Researcher: This site on a DUF302 domain-containing protein from Pseudomonadota mixes hydrophobic side chains with both acids and bases. How does a binder cover the greasy parts without stranding a charge?

The target is: MEKPTHRSSMVSIEHVTIPSHHSFEIVKAKLESLLPRIDDGIFTLLRYGETVRALKELESLPTLSIFGFRDHGALLGIAGLRRRAIQYDIGNPLTAAKMSRHHLSTALYAPIRVLLREAENGMAAFEYDRPASTFGQFGDNQVDPVARQLDQDLQAALDAAAS

The starting 75-residue minibinder is: GLRELYIARLEAEKAALVRVVFDLFLYRDRLKAANAAKGNKSKDLARQYRETTAAIQATYRQIEGIERQLKEARA

Modelled complex:
């Protein structure tokens, strides 16, 4: 009987910081106004075999939506550390499928994790790993153009929210 | 049994049609990108985009038919 062997490799990823001249609450409100929250009901439709209804709703989504978030600052607040930080999951399900149908490992990086945090000066900053870099690690020519477009769209949205 | 085989055939047919929709999505994306490269001024590319959208809608109607058959078979 043959035992499985795990593998590991090093990957170089471009990390991006987008600073803002505005407070955390202002940037948070801008981001959430620009990117609507995705409705989980779409995935319920798929589960129950309502594929066309689900596809139509997926087609109607904006370029980017917020899938969810995690408030890292809340746990710090319990300890009295007032450092606001929200981790968002941002993406588009059809865009993700365009990549994963060709290279399933791309699913590891979709939706994209984006951190909004307070900076030292009390203003906000975004941090994220560049989609062209993370999705680009596979060297797949069917993935790379989609990832580059996603990268451009994400950067434009975060720049707008940070302005 | 026979009911499970019928359902499996319907699911395979549905999956094939969904793959057609995904291929049409990609083709339509390419048409949009090509027209954008021309400043969105090509009437021919805009027409092909609309025709591809119509093909997607026609494929949706085929999938909807299979969805009805699946609901009946599973009732």
């Amino acid at each position: 009987m043959e035992k499985p062997t795990h593998r590991s490799s090093m990957v170089s990823i471009e990390h991006v910081t987008i600073p803002s001249h505005h407070s955390f609450e202002i940037v948070k409100a801008k981001l959430e106004s620009l990117l609507p929250r995705i409705d989980d009901g779409i995935f319920t439709l798929l589960r129950y075999g309502e594929t066309v209804r689900a596809l139509k709703e997926l087609e109607s989504l904006p370029t980017l939506s917020i899938f969810g978030f995690r408030d890292h600052g809340a746990l710090l607040g319990i300890a009295g550390l007032r450092r606001r930080a929200i981790q968002y999951d941002i993406g588009n399900p059809l865009t993700a499928a365009k990549m994963s149908r060709h290279h399933l490992s791309t699913a590891l990086y979709a939706p994209i994790r984006v951190l909004l945090r307070e900076a030292e000066n009390g203003m906000a900053a975004f941090e994220y790993d560049r989609p062209a870099s993370t999705f680009g690690q596979f060297g797949d020519n069917q993935v790379d153009p989609v990832a580059r477009q996603l990268d451009q769209d994400l950067q434009a949205a975060l720049d707008a929210a940070a302005s | 049994g026979l009911r499970e085989l019928y359902i499996a055939r319907l699911e395979a047919e549905k999956a094939a049609l969904v793959r057609v929709v995904f291929d049409l999505f990609l083709y339509r994306d390419r048409l949009k990108a090509a027209n954008a490269a021309k400043g969105n001024k090509s009437k021919d590319l805009a027409r092909q985009y609309r025709e591809t959208t119509a093909a997607i809608q026609a494929t949706y109607r085929q999938i909807e038919g299979i969805e009805r058959q699946l609901k009946e078979a599973r009732a």

Modeller: It meets the site with two helices. Every structure and outcome here is a computed prediction, with no assay behind it. Each variant is compared with the baseline, the best design so far.

Researcher: Does phenylalanine in place of the binder's Glu67 weaken or strengthen binding?

Modeller: It weakens predicted binding. On helix 2, glutamate hydrogen-bonds to the backbone of target Thr51 and Val52. The ring rests against target Gly49 and Glu50 but cannot make those bonds, and binder Lys14 loses its contacts too.

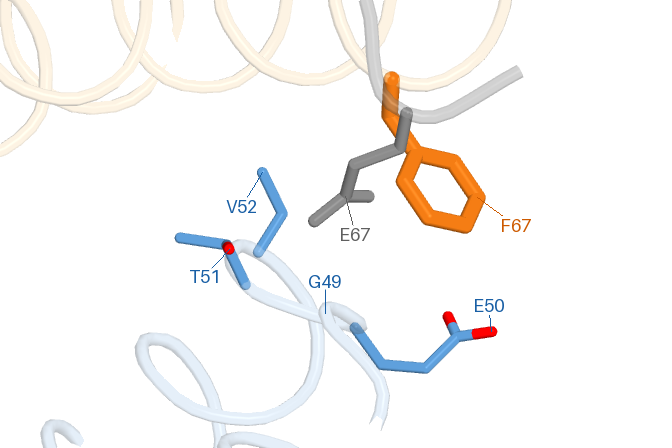
Phenylalanine (orange) in place of Glu67 (gray), with target Gly49 to Val52 in blue. Dashes in these pictures mark polar contacts in a single prediction; the text counts only contacts that most of the models share.

Researcher: Does asparagine in place of Glu67 make this a weaker binder?

Modeller: Yes, far weaker in prediction, with no reliable bound arrangement. Asparagine can hydrogen-bond, but may be too short to reach that backbone.

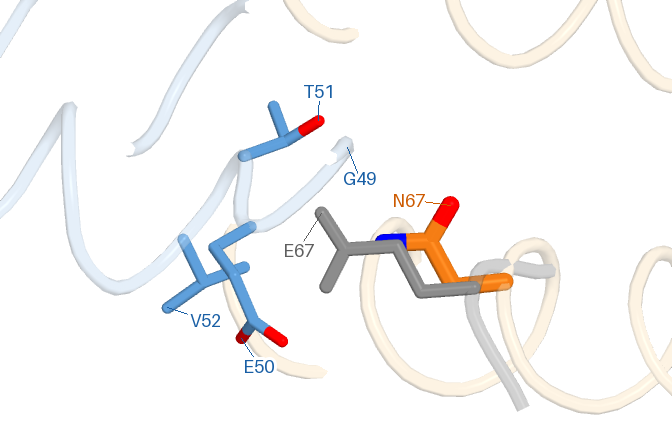
Asparagine in place of Glu67, with target Gly49 to Val52.

Researcher: What does arginine in place of Glu67 do to affinity?

Modeller: It sharply reduces predicted affinity, and the binder's placement becomes uncertain. Although glutamate sits near the target's like-charged Glu50, accepting backbone hydrogen bonds seems to matter more than complementing that charge.

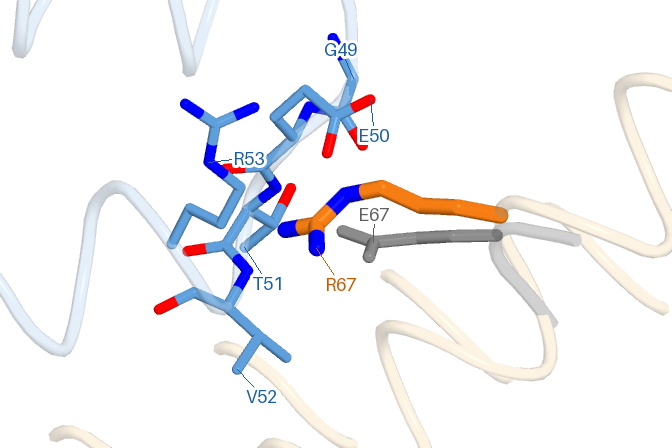
Arginine in place of Glu67, laid onto the earlier pose, with target Gly49 to Arg53.

Researcher: Estimate whether arginine in place of Lys71 improves, impairs or maintains binding.

Modeller: It is expected to improve binding, and becomes the baseline. This helix 2 position keeps its salt bridge to target Glu50, perhaps with better geometry. Elsewhere, binder Phe22 gains contact with target Leu94, while binder Glu67 stops packing against target Thr51.

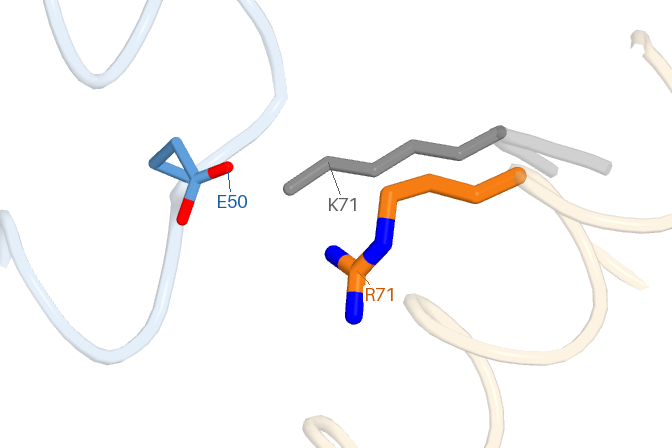
Arginine in place of Lys71, with target Glu50.

Researcher: Does glutamine in place of Phe22 weaken or strengthen binding?

Modeller: It greatly weakens modelled binding. The helix 1 ring lies against target Leu94, Ala97 and Arg101. Glutamine yields no dependable complex, probably because a polar amide replaces that broad hydrophobic face poorly.

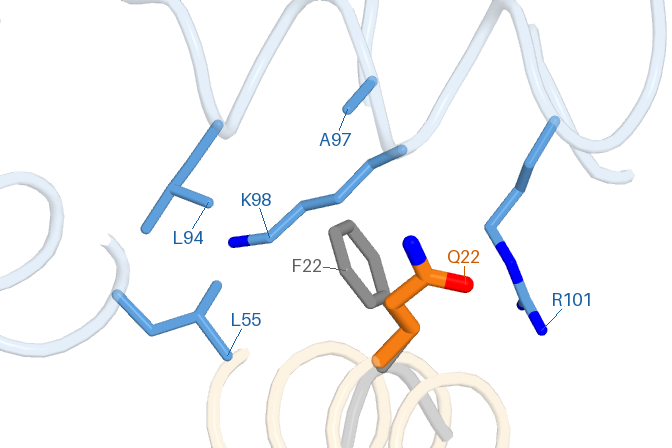
Glutamine in place of Phe22, laid onto the earlier pose, with target Leu94, Ala97 and Arg101.

Researcher: Does glutamate in place of Arg28 make the binder weaker?

Modeller: Yes, it is predicted to be much weaker. A salt bridge from helix 1 to target Glu59 gives way to neighbouring negative charges, which presumably repel. Binder Phe22 also loses contact with target Leu94.

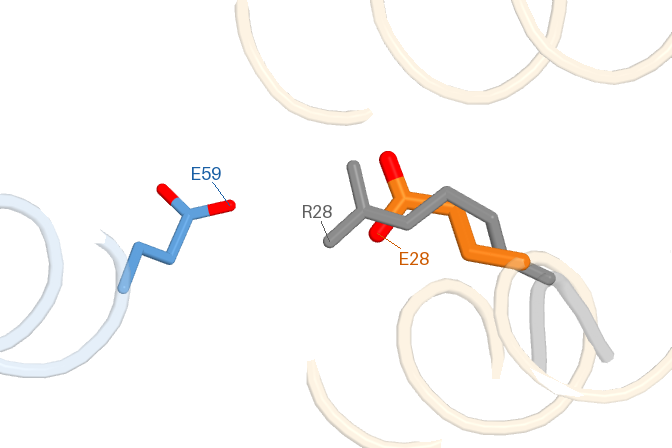
Glutamate in place of Arg28, with target Glu59.

Researcher: What does threonine in place of Lys14 do to affinity?

Modeller: It reduces computed affinity. From helix 1, lysine hydrogen-bonds to the target's Gly49 backbone and Thr51. Threonine seems too short to reach, and new contacts between binder Glu67 and target Thr51 apparently fail to compensate.

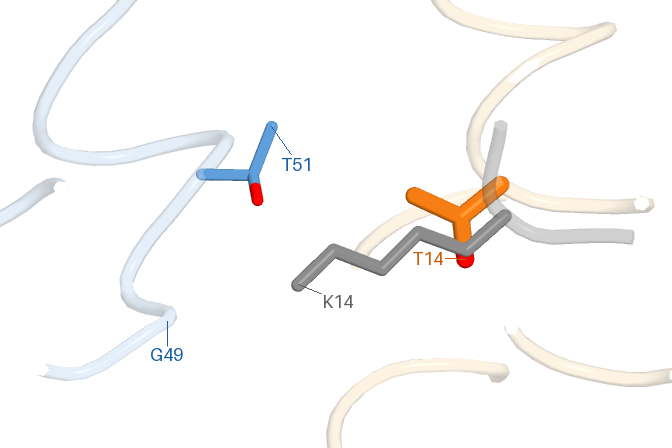
Threonine in place of Lys14, with target Gly49 and Thr51.

Researcher: Estimate the effect of asparagine in place of Phe25.

Modeller: It is expected to impair binding severely. This helix 1 ring sits against target Glu59 and Leu94. With the small, polar asparagine, no convincing pose emerges, suggesting that this packing helps seat the binder.

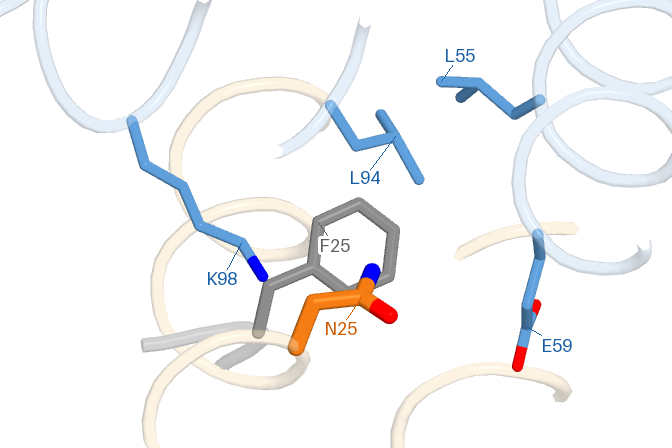
Asparagine in place of Phe25, with target Leu55, Glu59, Leu94 and Lys98.

Researcher: Does lysine in place of Glu72 weaken or strengthen binding?

Modeller: Neither; predicted binding is about steady, so the baseline keeps glutamate. Neither side chain makes lasting target contact from this helix 2 position, which may explain the tolerance.

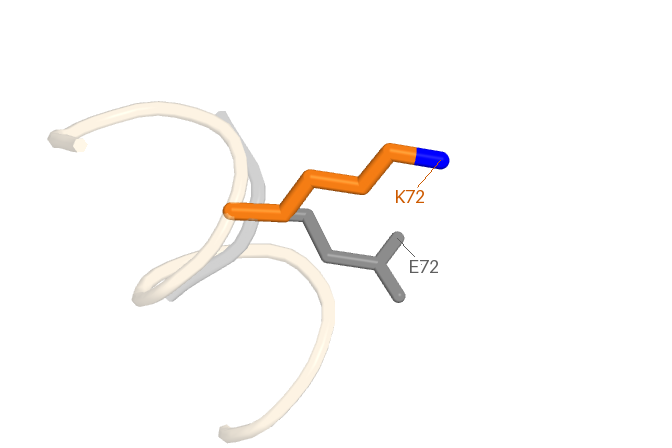
Lysine in place of Glu72, with no target residue close enough to draw.

Researcher: Does proline in place of Glu67 make a weaker binder?

Modeller: Yes, far weaker as modelled, with no trustworthy placement. Proline cannot supply glutamate's hydrogen bonds to the target backbone, and may also distort helix 2.

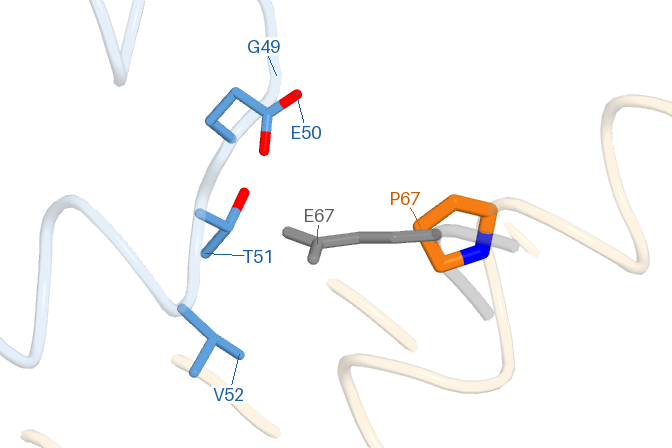
Proline in place of Glu67, with target Gly49 to Val52.

Researcher: What does arginine in place of Tyr27 do to affinity?

Modeller: It raises predicted affinity, and the substitution is carried forward. Neither residue steadily touches the target from this helix 1 position. Binder Phe22 gains contact with target Leu55, but the contacts offer no direct explanation.

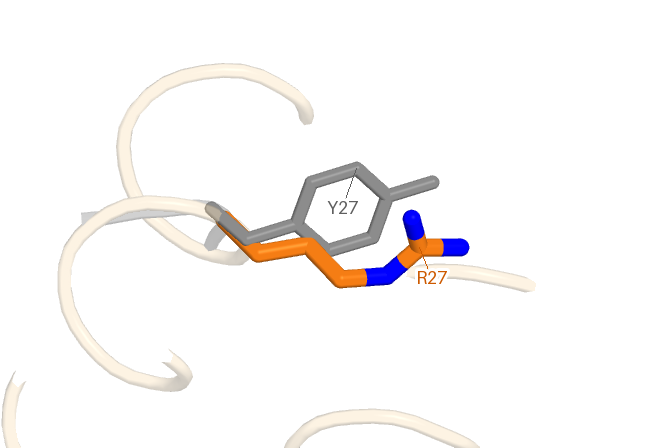
Arginine in place of Tyr27, with no target residue close enough to draw.

Researcher: Estimate whether leucine in place of Arg28 improves, impairs or maintains binding.

Modeller: It is expected to impair binding greatly. The bridge to target Glu59 disappears, as do binder Glu64's bridge to target Lys56 and binder Lys14's bond to target Gly49, though some contacts form elsewhere. Since a neutral replacement also fares badly, the positive charge itself probably matters.

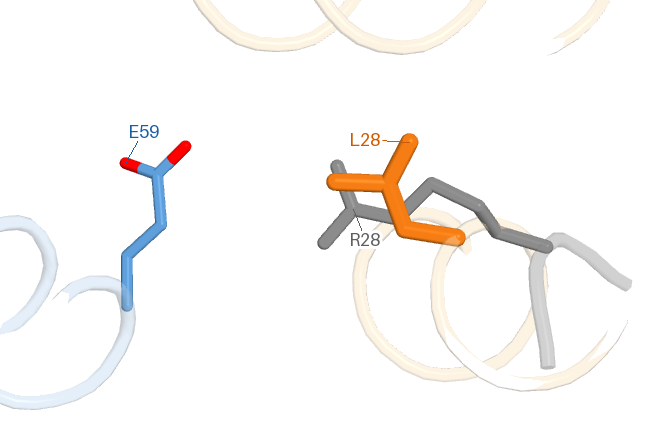
Leucine in place of Arg28, with target Glu59.

Researcher: Does glutamine in place of Phe25 weaken or strengthen binding?

Modeller: It weakens computed binding drastically. The baseline's ring touches target Glu59, Leu94 and Lys98, whereas this variant cannot be placed reliably. Glutamine is longer than asparagine, so the shared shortcoming is probably too little hydrophobic surface.

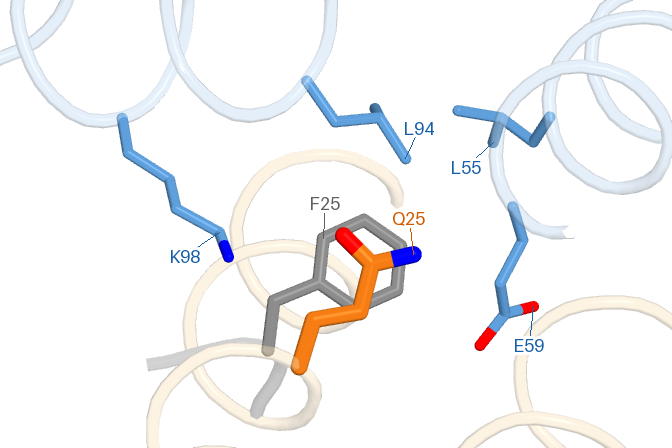
Glutamine in place of Phe25, with target Leu55, Glu59, Leu94 and Lys98.

Researcher: Does leucine in place of Arg71 make this binder weaker?

Modeller: Yes, much weaker in prediction. Leucine cannot pair with target Glu50, and binder Phe22 loses contact with target Leu55 and Leu94. Lysine and arginine both form the bridge, suggesting a need for positive charge here.

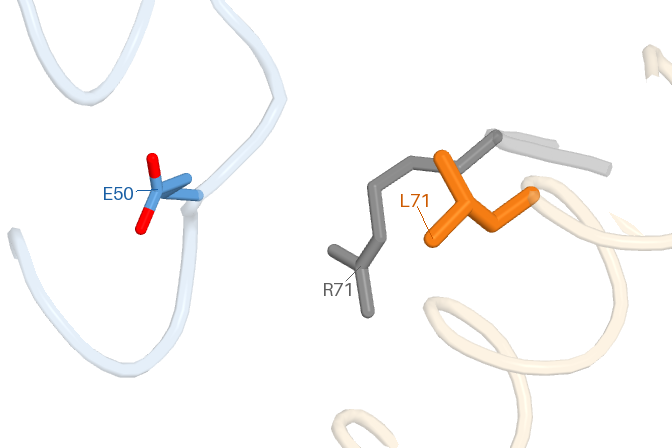
Leucine in place of Arg71, with target Glu50.

Researcher: What does tyrosine in place of Asp23 do to affinity?

Modeller: It greatly reduces modelled affinity. Aspartate on helix 1 pairs with target Arg101, while tyrosine finds no stable partner. Binder Phe22 also loses target Leu94, Ala97 and Arg101, so the salt bridge may support the neighbouring packing.

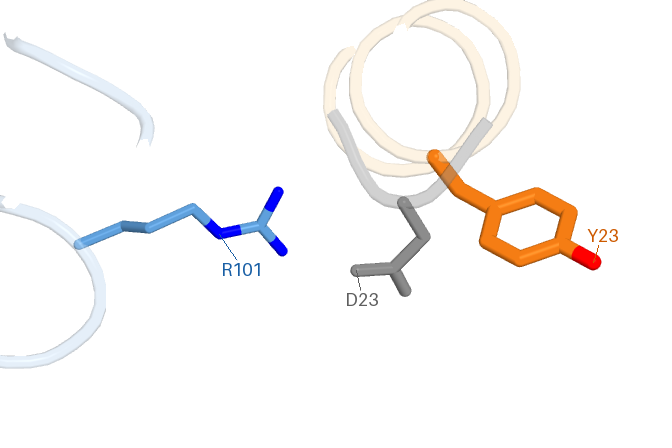
Tyrosine in place of Asp23, with target Arg101.

Researcher: Estimate the effect of aspartate in place of Leu26.

Modeller: It is expected to improve binding, and joins the baseline. Leucine on helix 1 has no consistent target contact. Aspartate adds a salt bridge to target Arg101 and a hydrogen bond to target His102, plausibly suiting this basic patch.

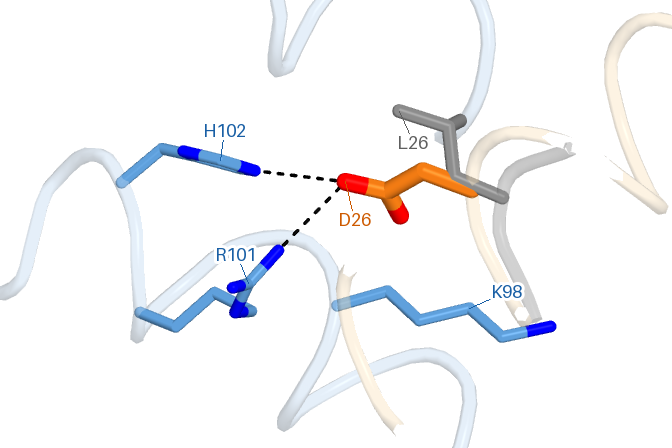
Aspartate in place of Leu26, with target Lys98, Arg101 and His102.

Researcher: Does valine in place of Glu64 weaken or strengthen binding?

Modeller: It weakens predicted binding. Valine preserves the packing of helix 2 against target Val52 but gives up the salt bridge to target Lys56. That loss seems to outweigh a new hydrogen bond from binder Phe22's backbone to target Arg101.

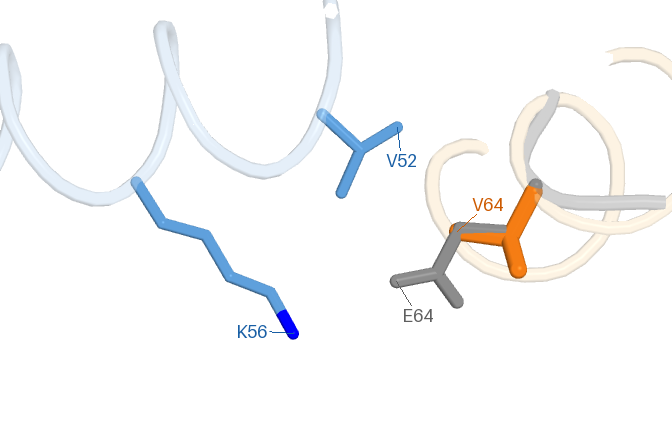
Valine in place of Glu64, with target Val52 and Lys56.

Researcher: Which design is best overall?

Modeller: The one with arginine in place of Lys71, arginine in place of Tyr27 and aspartate in place of Leu26. Its predicted binding is far better than the starting design's, and its interface is modelled with confidence.

Its sequence is: GLRELYIARLEAEKAALVRVVFDLFDRRDRLKAANAAKGNKSKDLARQYRETTAAIQATYRQIEGIERQLREARA

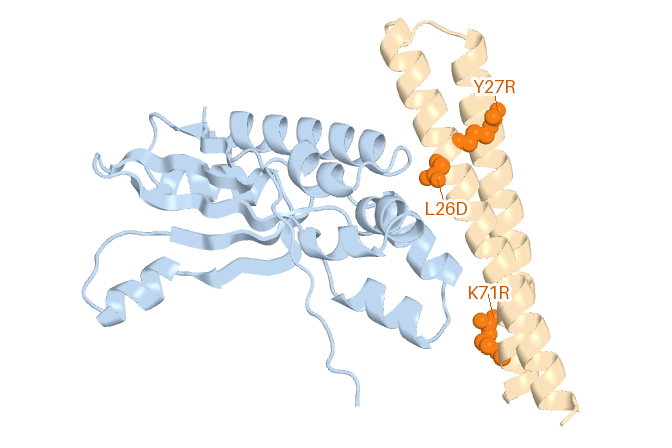
The final complex, with the target pale blue, the binder pale orange and the substituted side chains as orange spheres.

Researcher: What does this target want from a binder?

Modeller: The predictions favor hydrophobic rings surrounded by matched charges. Binder Phe22 and Phe25 cover the patch around target Leu94. Acids at binder positions 23 and 26 meet target Arg101, and one at 64 meets target Lys56. Arginines at binder positions 28 and 71 pair with target Glu59 and Glu50, respectively. Binder Lys14 and Glu67 supply long, hydrogen-bonding side chains for the target's stretch from Gly49 to Val52.

Binder Arg27 is favored for unclear reasons, while binder Asp29, Tyr60 and Ile63 make contacts that no variant tests. The predictions disfavor exchanging the rings for polar amides, removing or reversing paired charges, shortening binder Lys14, and replacing binder Glu67 merely because another acid lies nearby.